# Substitutions in a nanobody designed against a Bacillales glyoxalase superfamily protein

The target was a glyoxalase superfamily protein from Bacillales: MAQFEIAGTTPILRMYDEEATKQFYTEFLEFRMDWEHRYEPDLPLYMQVSSGGCILHLSGHFGDGTPGTAVRIGVRNTEAFHDMLAAKRYKHARPGYNREERSVTLHDPSGNLLRFYEEIES

The starting nanobody, numbered sequentially along its chain, was: QVQLQESGGGLVQPGGSLRLSCAASGSSVFFPYAGWYRQTPGNQRELVATISYNGYTNYADSLKGRFTISRENAENTVYLQMNSLKPEDTAIYYCKYDALLGRGIFATYWGQGTQVTVSS

In silico complex, binder last:
Amino acid sequence: MAQFEIAGTTPILRMYDEEATKQFYTEFLEFRMDWEHRYEPDLPLYMQVSSGGCILHLSGHFGDGTPGTAVRIGVRNTEAFHDMLAAKRYKHARPGYNREERSVTLHDPSGNLLRFYEEIES
Amino acid sequence: QVQLQESGGGLVQPGGSLRLSCAASGSSVFFPYAGWYRQTPGNQRELVATISYNGYTNYADSLKGRFTISRENAENTVYLQMNSLKPEDTAIYYCKYDALLGRGIFATYWGQGTQVTVSS
């Protein structure tokens, strides 16, 4: 019997403002911009950002992603992650840290909800 | 239709160098990733290196420092510079391109393979 393995997931999130989204993910969150593409010169942007094992797609295309979509993102040492964010003078309000949950919750510029939670090392 | 042309393989002595290249031609398809894999008889293909369109690289741990991947986006060509070659590097080397066909839709193209033989 053939075996299979589900190897991961890549969320596709809706993007309304390309510049604001690039600044949020790369400058604020310090994610890596892996690539970006327009299928035709006048079509919306589609791009990939990543940090460690977290890979996200961001799509300007109508029909990709639902407004208000939430993703949970595991972080080893969420307090250090929050400290990095809090030290920045980004144009959005400084994010709060939930000490009880050990988490940081952010909205990106397009209204997607990012819930950064403490991942226990196995 | 995407067509891949590999070149640069051959016979080389231990400690020598080779540069592999793989050009992708055909339609105006976007390739977010390109890479090199290798395979010995009776074994699975193993990763050698990948490179993203923006130049981010990933190497198999055992090969760091000896092999360098690069790409020329204007010509859709990926290169593998292999230095300090050892007999255990003998394998068929395959280039791989990942094309973005639609939003979240990828297709993989493999080259036919080029033989690299490291022998005294």

All structures and binding effects described here came from computation rather than measurement.

## 1. R103G

In the starting design, CDR3 residue Arg103 lay against the target's Tyr46, His61 and Asp64, forming a salt bridge with the last. The R103G variant was predicted to bind worse and was set aside. It could not be placed reliably on the target, presumably because glycine had no side chain to reach this polar patch.

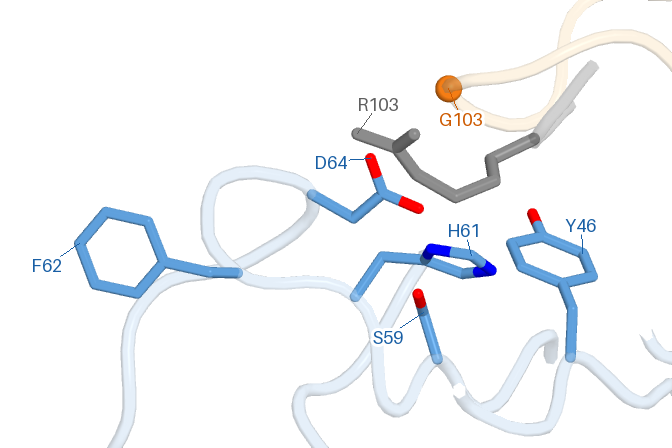
R103G near the target's Tyr46, His61 and Asp64, with the old side chain in gray, the new residue in orange and target residues in blue. Dashes in these pictures mark polar contacts in a single prediction; the text counts only contacts that most of the models share.

## 2. G102R

Gly102, also in CDR3, had no consistent contact with the target. With the starting design as the baseline, G102R raised the predicted affinity, and the variant became the working design. Arg102 only grazed the target's Tyr39, too little to explain the gain. Replacing a flexible glycine may have steadied the loop.

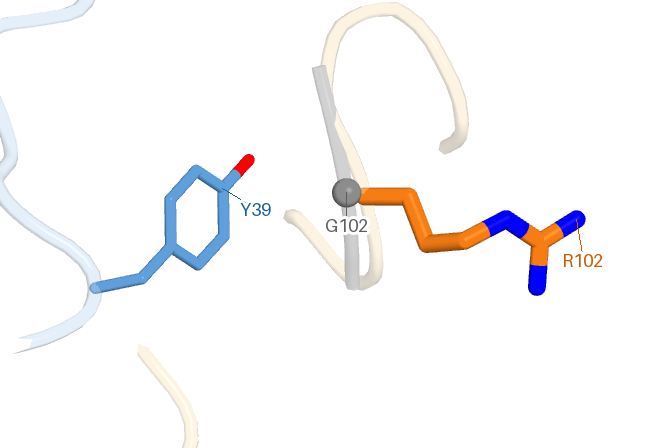
G102R beside the target's Tyr39.

## 3. F30V and Y56R

Phe30 in CDR1 rested on the target's Trp35 and His37, and Tyr56 in CDR2 on its Arg32 and Asp34. Predicted binding after F30V and Y56R was greatly reduced, and neither was kept. No dependable binding geometry emerged. Two aromatic rings had been removed and a positive charge introduced near the target's Arg32, but this step could not separate those effects.

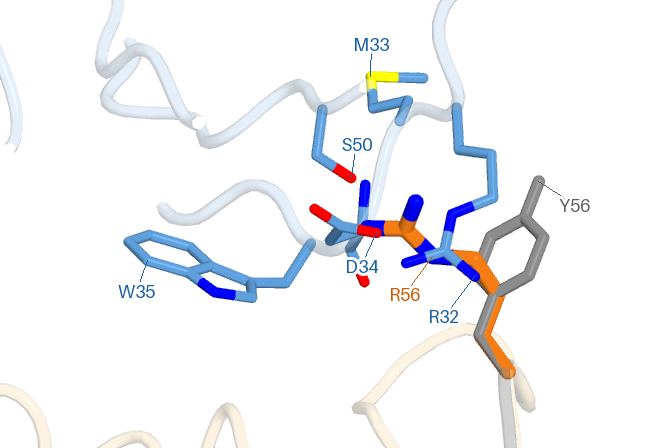
Y56R, laid onto the earlier design's pose, near target residues Arg32 to Trp35.

## 4. R103V and F106W

In the working design, Arg103 touched the target's Tyr39, Tyr46, His61 and Asp64, with hydrogen bonds and a salt bridge, while Phe106 in CDR3 covered its Trp35 and His57. The R103V and F106W variant was expected to bind far more weakly and was discarded. Its position on the target was uncertain. Valine lacked a polar side chain and tryptophan may have been too bulky, so either could have been responsible.

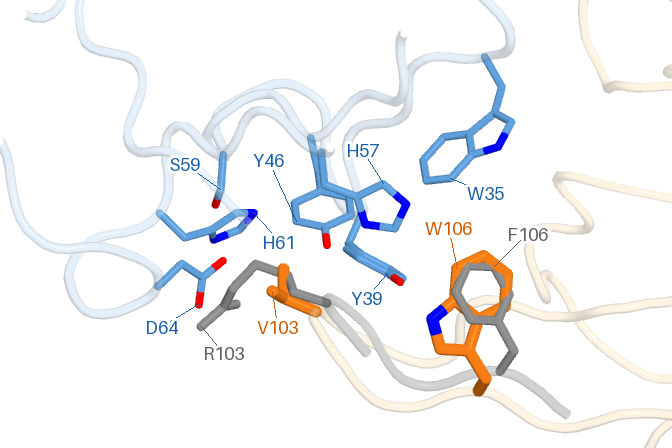
R103V and F106W near the target's Trp35, Tyr46, His57, His61 and Asp64.

## 5. P32I and R103K

This step exchanged Pro32, which sat in CDR1 against the target's Trp35, together with Arg103, the partner of its Asp64. Under P32I and R103K, the modelled interface became much weaker, and the working design stood. No clear binding mode was found. Lysine preserved the charge but not arginine's flat hydrogen-bonding group, while isoleucine relaxed proline's backbone constraint; their shares were unresolved.

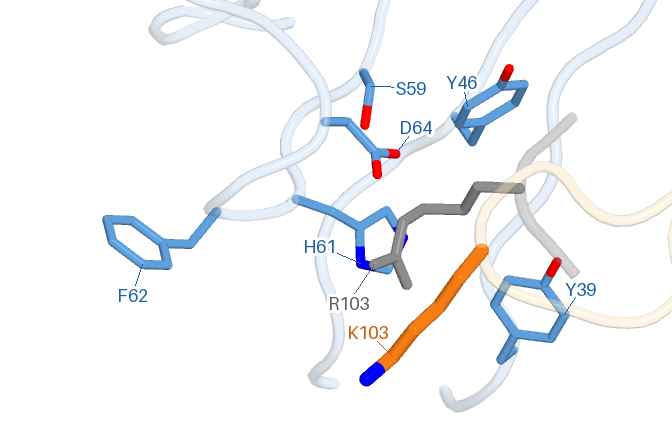
R103K near the target's Tyr39, Tyr46, His61 and Asp64.

## 6. F30V

Phe30, lying on the target's Trp35 and His37, was next replaced alone. The F30V variant was predicted to be a far worse binder than the working design and was dropped. It again lacked a credible placement, probably because valine was too short to span both target rings. This substitution could by itself account for step 3, leaving the effect of Y56R unknown.

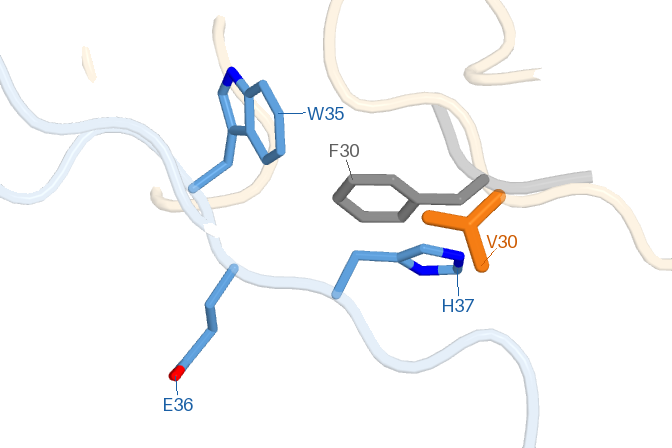
F30V beside the target's Trp35, Glu36 and His37.

## 7. S52T and R103H

Ser52 in CDR2 was hydrogen-bonded to the backbone of the target's Asp34, and Arg103 reached from the target's Tyr39 to its Asp64. For the S52T and R103H variant, the computed interface was better, and both substitutions entered the working design.

Thr52 kept the hydrogen bond and added packing against Asp34, plausibly through its extra methyl group. His103 made only a hydrogen bond to Asp64, suggesting that a salt bridge was dispensable. Elsewhere, the binder's Leu101 gained a backbone hydrogen bond to Tyr39, and its Phe106 lost contact with His57. Neither substitution could be credited individually.

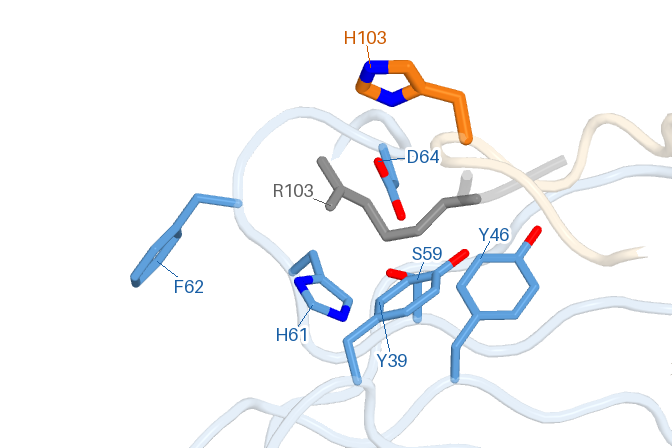
R103H near the target's Tyr39, Tyr46, His61 and Asp64.

## 8. T52P and F106Y

The binder's Thr52 bonded to and packed against the target's Asp34, while its Phe106 lay on Trp35. Relative to the working design, T52P and F106Y sharply lowered the predicted affinity and were rejected. The complex could not be modelled with confidence. Proline removed a hydrogen-bonding hydroxyl and tyrosine added one to a nonpolar contact; either might have been disruptive.

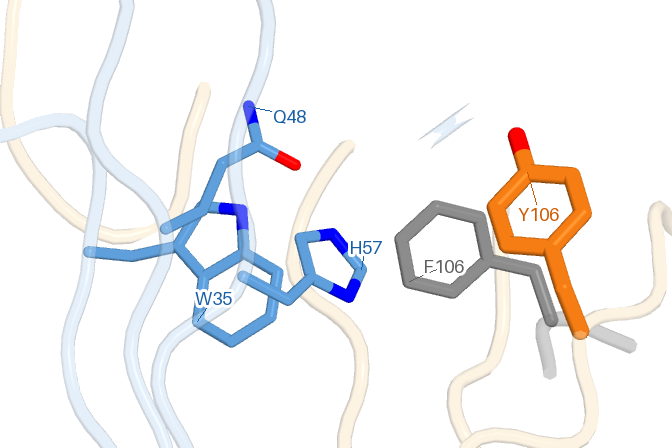
F106Y near the target's Trp35, Gln48 and His57.

## 9. Y33T

Tyr33 in CDR1 formed a hydrogen bond with the target's Gln48. Predicted binding after Y33T was improved, and the substitution was carried forward. Thr33 merely brushed the target's Trp35, but the binder's His103 now packed against Tyr46, His61 and Asp64, while its Leu101 lost the bond to Tyr39. The smaller side chain may have let CDR3 settle more closely, outweighing the lost hydrogen bonds.

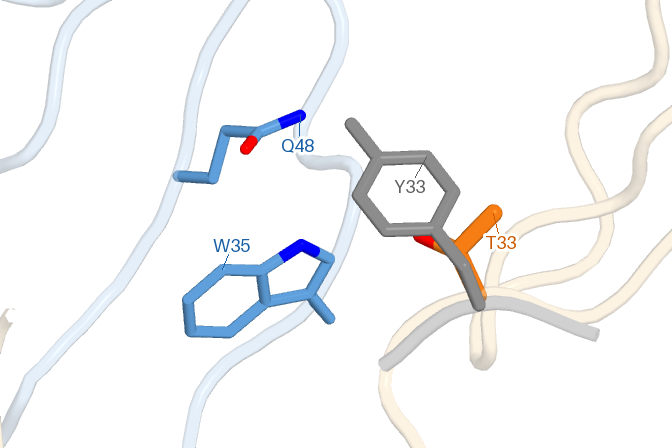
Y33T beside the target's Trp35 and Gln48.

## 10. Y56I and T57Y

In CDR2, Tyr56 now covered the target's Arg32 and Met33, and Thr57 lightly touched Arg32. The Y56I and T57Y variant was expected to bind more weakly than the working design and was not retained. Ile56 reached only Arg32, and Tyr57 found no lasting partner. Reduced coverage of this strand perhaps outweighed a new hydrogen bond from the binder's His103 to the target's His61, although the substitutions were not separated.

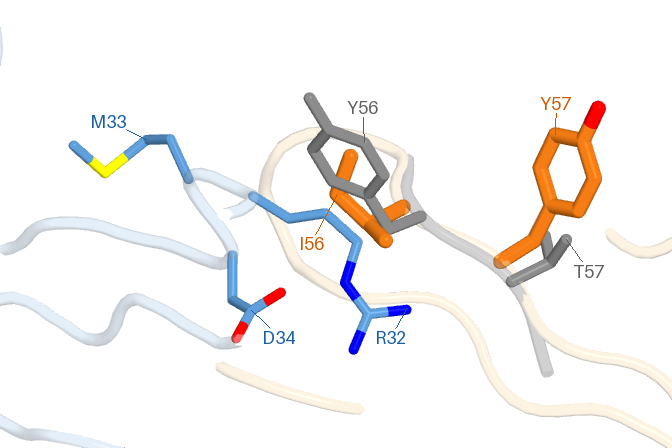
Y56I and T57Y near the target's Arg32, Met33 and Asp34.

## 11. L100W

Leu100 in CDR3 nestled against the target's Trp35 and His37. Under L100W, the modelled interface became weaker, so leucine stayed. Trp100 contacted His37 and Tyr46 instead. The binder's His103 lost its packing on Tyr46 and Asp64, and its Gly104 lost a backbone hydrogen bond to Tyr46, suggesting that the large indole crowded the rest of the loop.

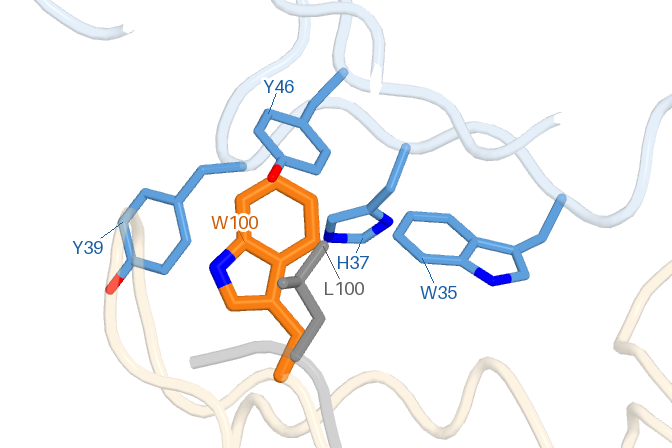
L100W among the target's Trp35, His37, Tyr39 and Tyr46.

## 12. P32I

The binder's Pro32, in contact with the target's Trp35, was changed on its own. The P32I variant was computed to be a much poorer binder and was abandoned. It had no well-defined position on the target. Proline probably both shaped CDR1 and fitted against the indole face. Because P32I sufficed for a large predicted loss, step 5 gave no verdict on R103K.

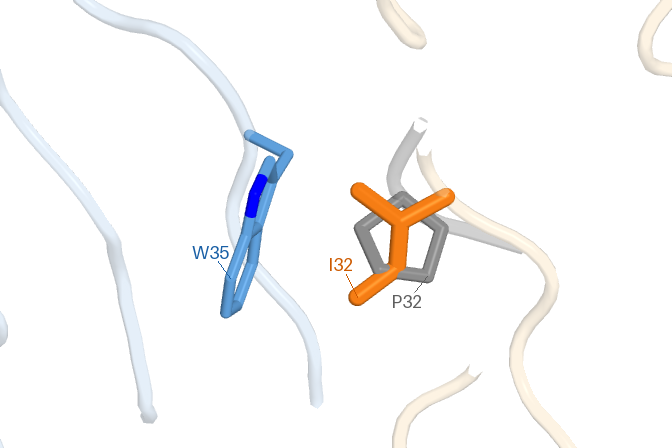
P32I beside the target's Trp35.

## 13. Y56K

The binder's Tyr56 spanned the target's Arg32 and Met33. The Y56K variant was predicted to bind worse, and tyrosine was retained. Lys56 touched only Arg32, although the binder's Thr57 gained a backbone hydrogen bond to that residue. Like isoleucine, lysine missed Met33, suggesting that a broad ring suited this surface; its charge may also have been unfavorable beside arginine.

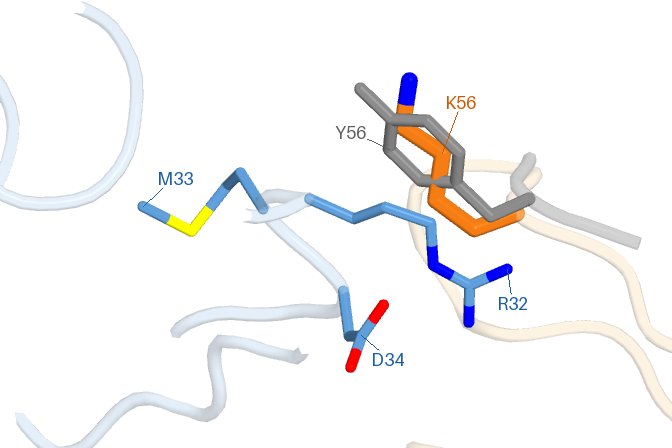
Y56K near the target's Arg32, Met33 and Asp34.

## 14. F30R and T52K

The binder's Phe30 lay across the target's Trp35 and His37, and its Thr52 held the backbone of Asp34. Against the working design, F30R and T52K greatly lowered the predicted affinity, and neither was adopted. No trustworthy pose was obtained. Long, charged side chains probably substituted poorly for an aromatic ring and a compact hydroxyl-bearing residue, but the loss could not be apportioned.

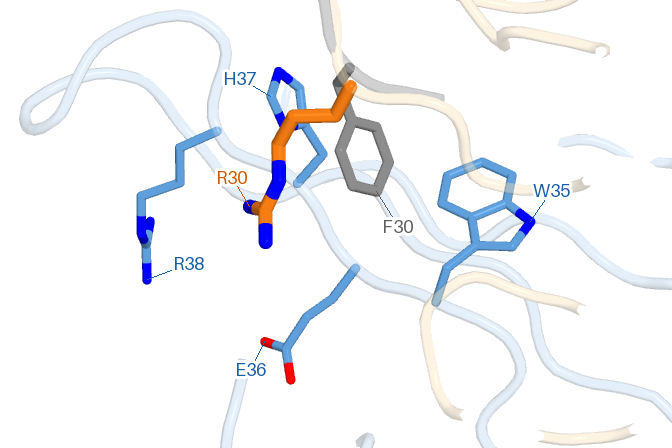
F30R, laid onto the earlier design's pose, near target residues Trp35 to Arg38.

## 15. V29L and G104S

Val29 in CDR1 had no persistent target contact, while Gly104 in CDR3 formed a backbone hydrogen bond with the target's Tyr46. Predicted binding after V29L and G104S was improved, and both joined the working design.

Leu29 just reached the target's Tyr39, while Ser104 packed against Tyr46 and hydrogen-bonded to Asp64. The binder's Phe30 and Leu100 each gained a backbone hydrogen bond to Tyr39; Phe30 also packed against it, and Leu100 left Trp35. Fuller engagement of these target loops probably explained the gain, though neither substitution was tested alone.

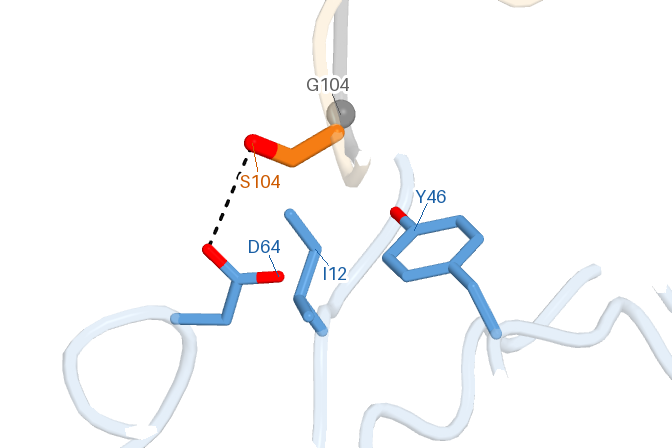
G104S near the target's Ile12, Tyr46 and Asp64.

## 16. F30A and L100M

The binder's Phe30 now contacted the target's Trp35, His37 and Tyr39, while its Leu100 packed on His37 and bonded to Tyr39. The F30A and L100M variant was expected to bind far more weakly and was set aside. Ala30 touched only His37, and Met100 touched His37 and Tyr46. Both of their bonds to Tyr39 disappeared, although the binder's Arg102 gained one. Loss of the phenyl ring was a likely cause, given step 6, but methionine may have contributed.

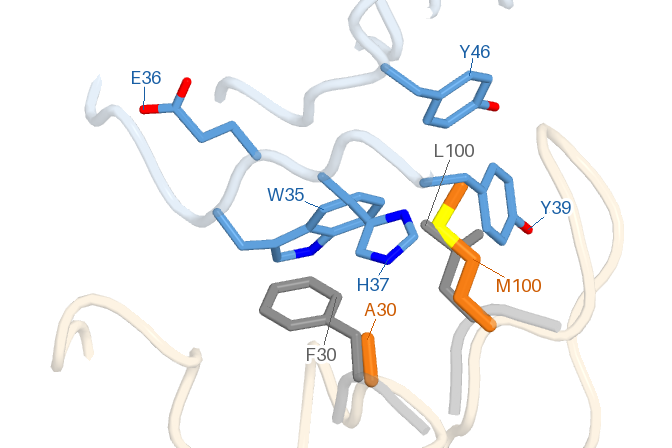
F30A and L100M near the target's Trp35, His37, Tyr39 and Tyr46.

## The final design and the target's preferences

The best design came from step 15 and carried V29L, Y33T, S52T, G102R, R103H and G104S. Its interface was modelled with confidence, and it was predicted to bind far better than the starting nanobody.

Its sequence was: QVQLQESGGGLVQPGGSLRLSCAASGSSLFFPTAGWYRQTPGNQRELVATITYNGYTNYADSLKGRFTISRENAENTVYLQMNSLKPEDTAIYYCKYDALLRHSIFATYWGQGTQVTVSS

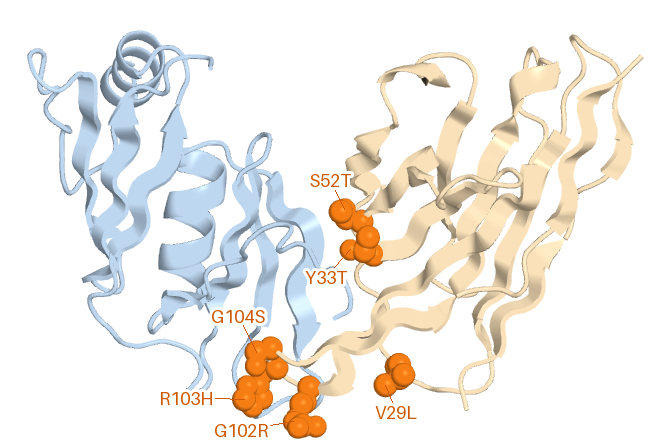
The final complex, with the target in pale blue, the binder in pale orange and side chains differing from the start as orange spheres.

The predictions favored nonpolar rings around the target's Trp35. Binder Phe30 and Pro32 had the clearest support, while Phe106, which also touched the target's Tyr46 and His57, was never varied alone. Along the target strand from Arg32 to Asp34, they favored a small hydroxyl-bearing residue at binder position 52 and an aromatic ring at 56, alongside the backbone-binding Asn54, which went untested.

In CDR3, the predictions favored leucine against the target's His37 at position 100, arginine over glycine at 102, and polar side chains at 103 and 104 able to hydrogen-bond to the target's Asp64. In CDR1, they preferred threonine to tyrosine at 33. They argued against shrinking Phe30, exchanging Pro32 for isoleucine, placing lysine at 56, crowding position 100 with tryptophan or removing the side chain at 103.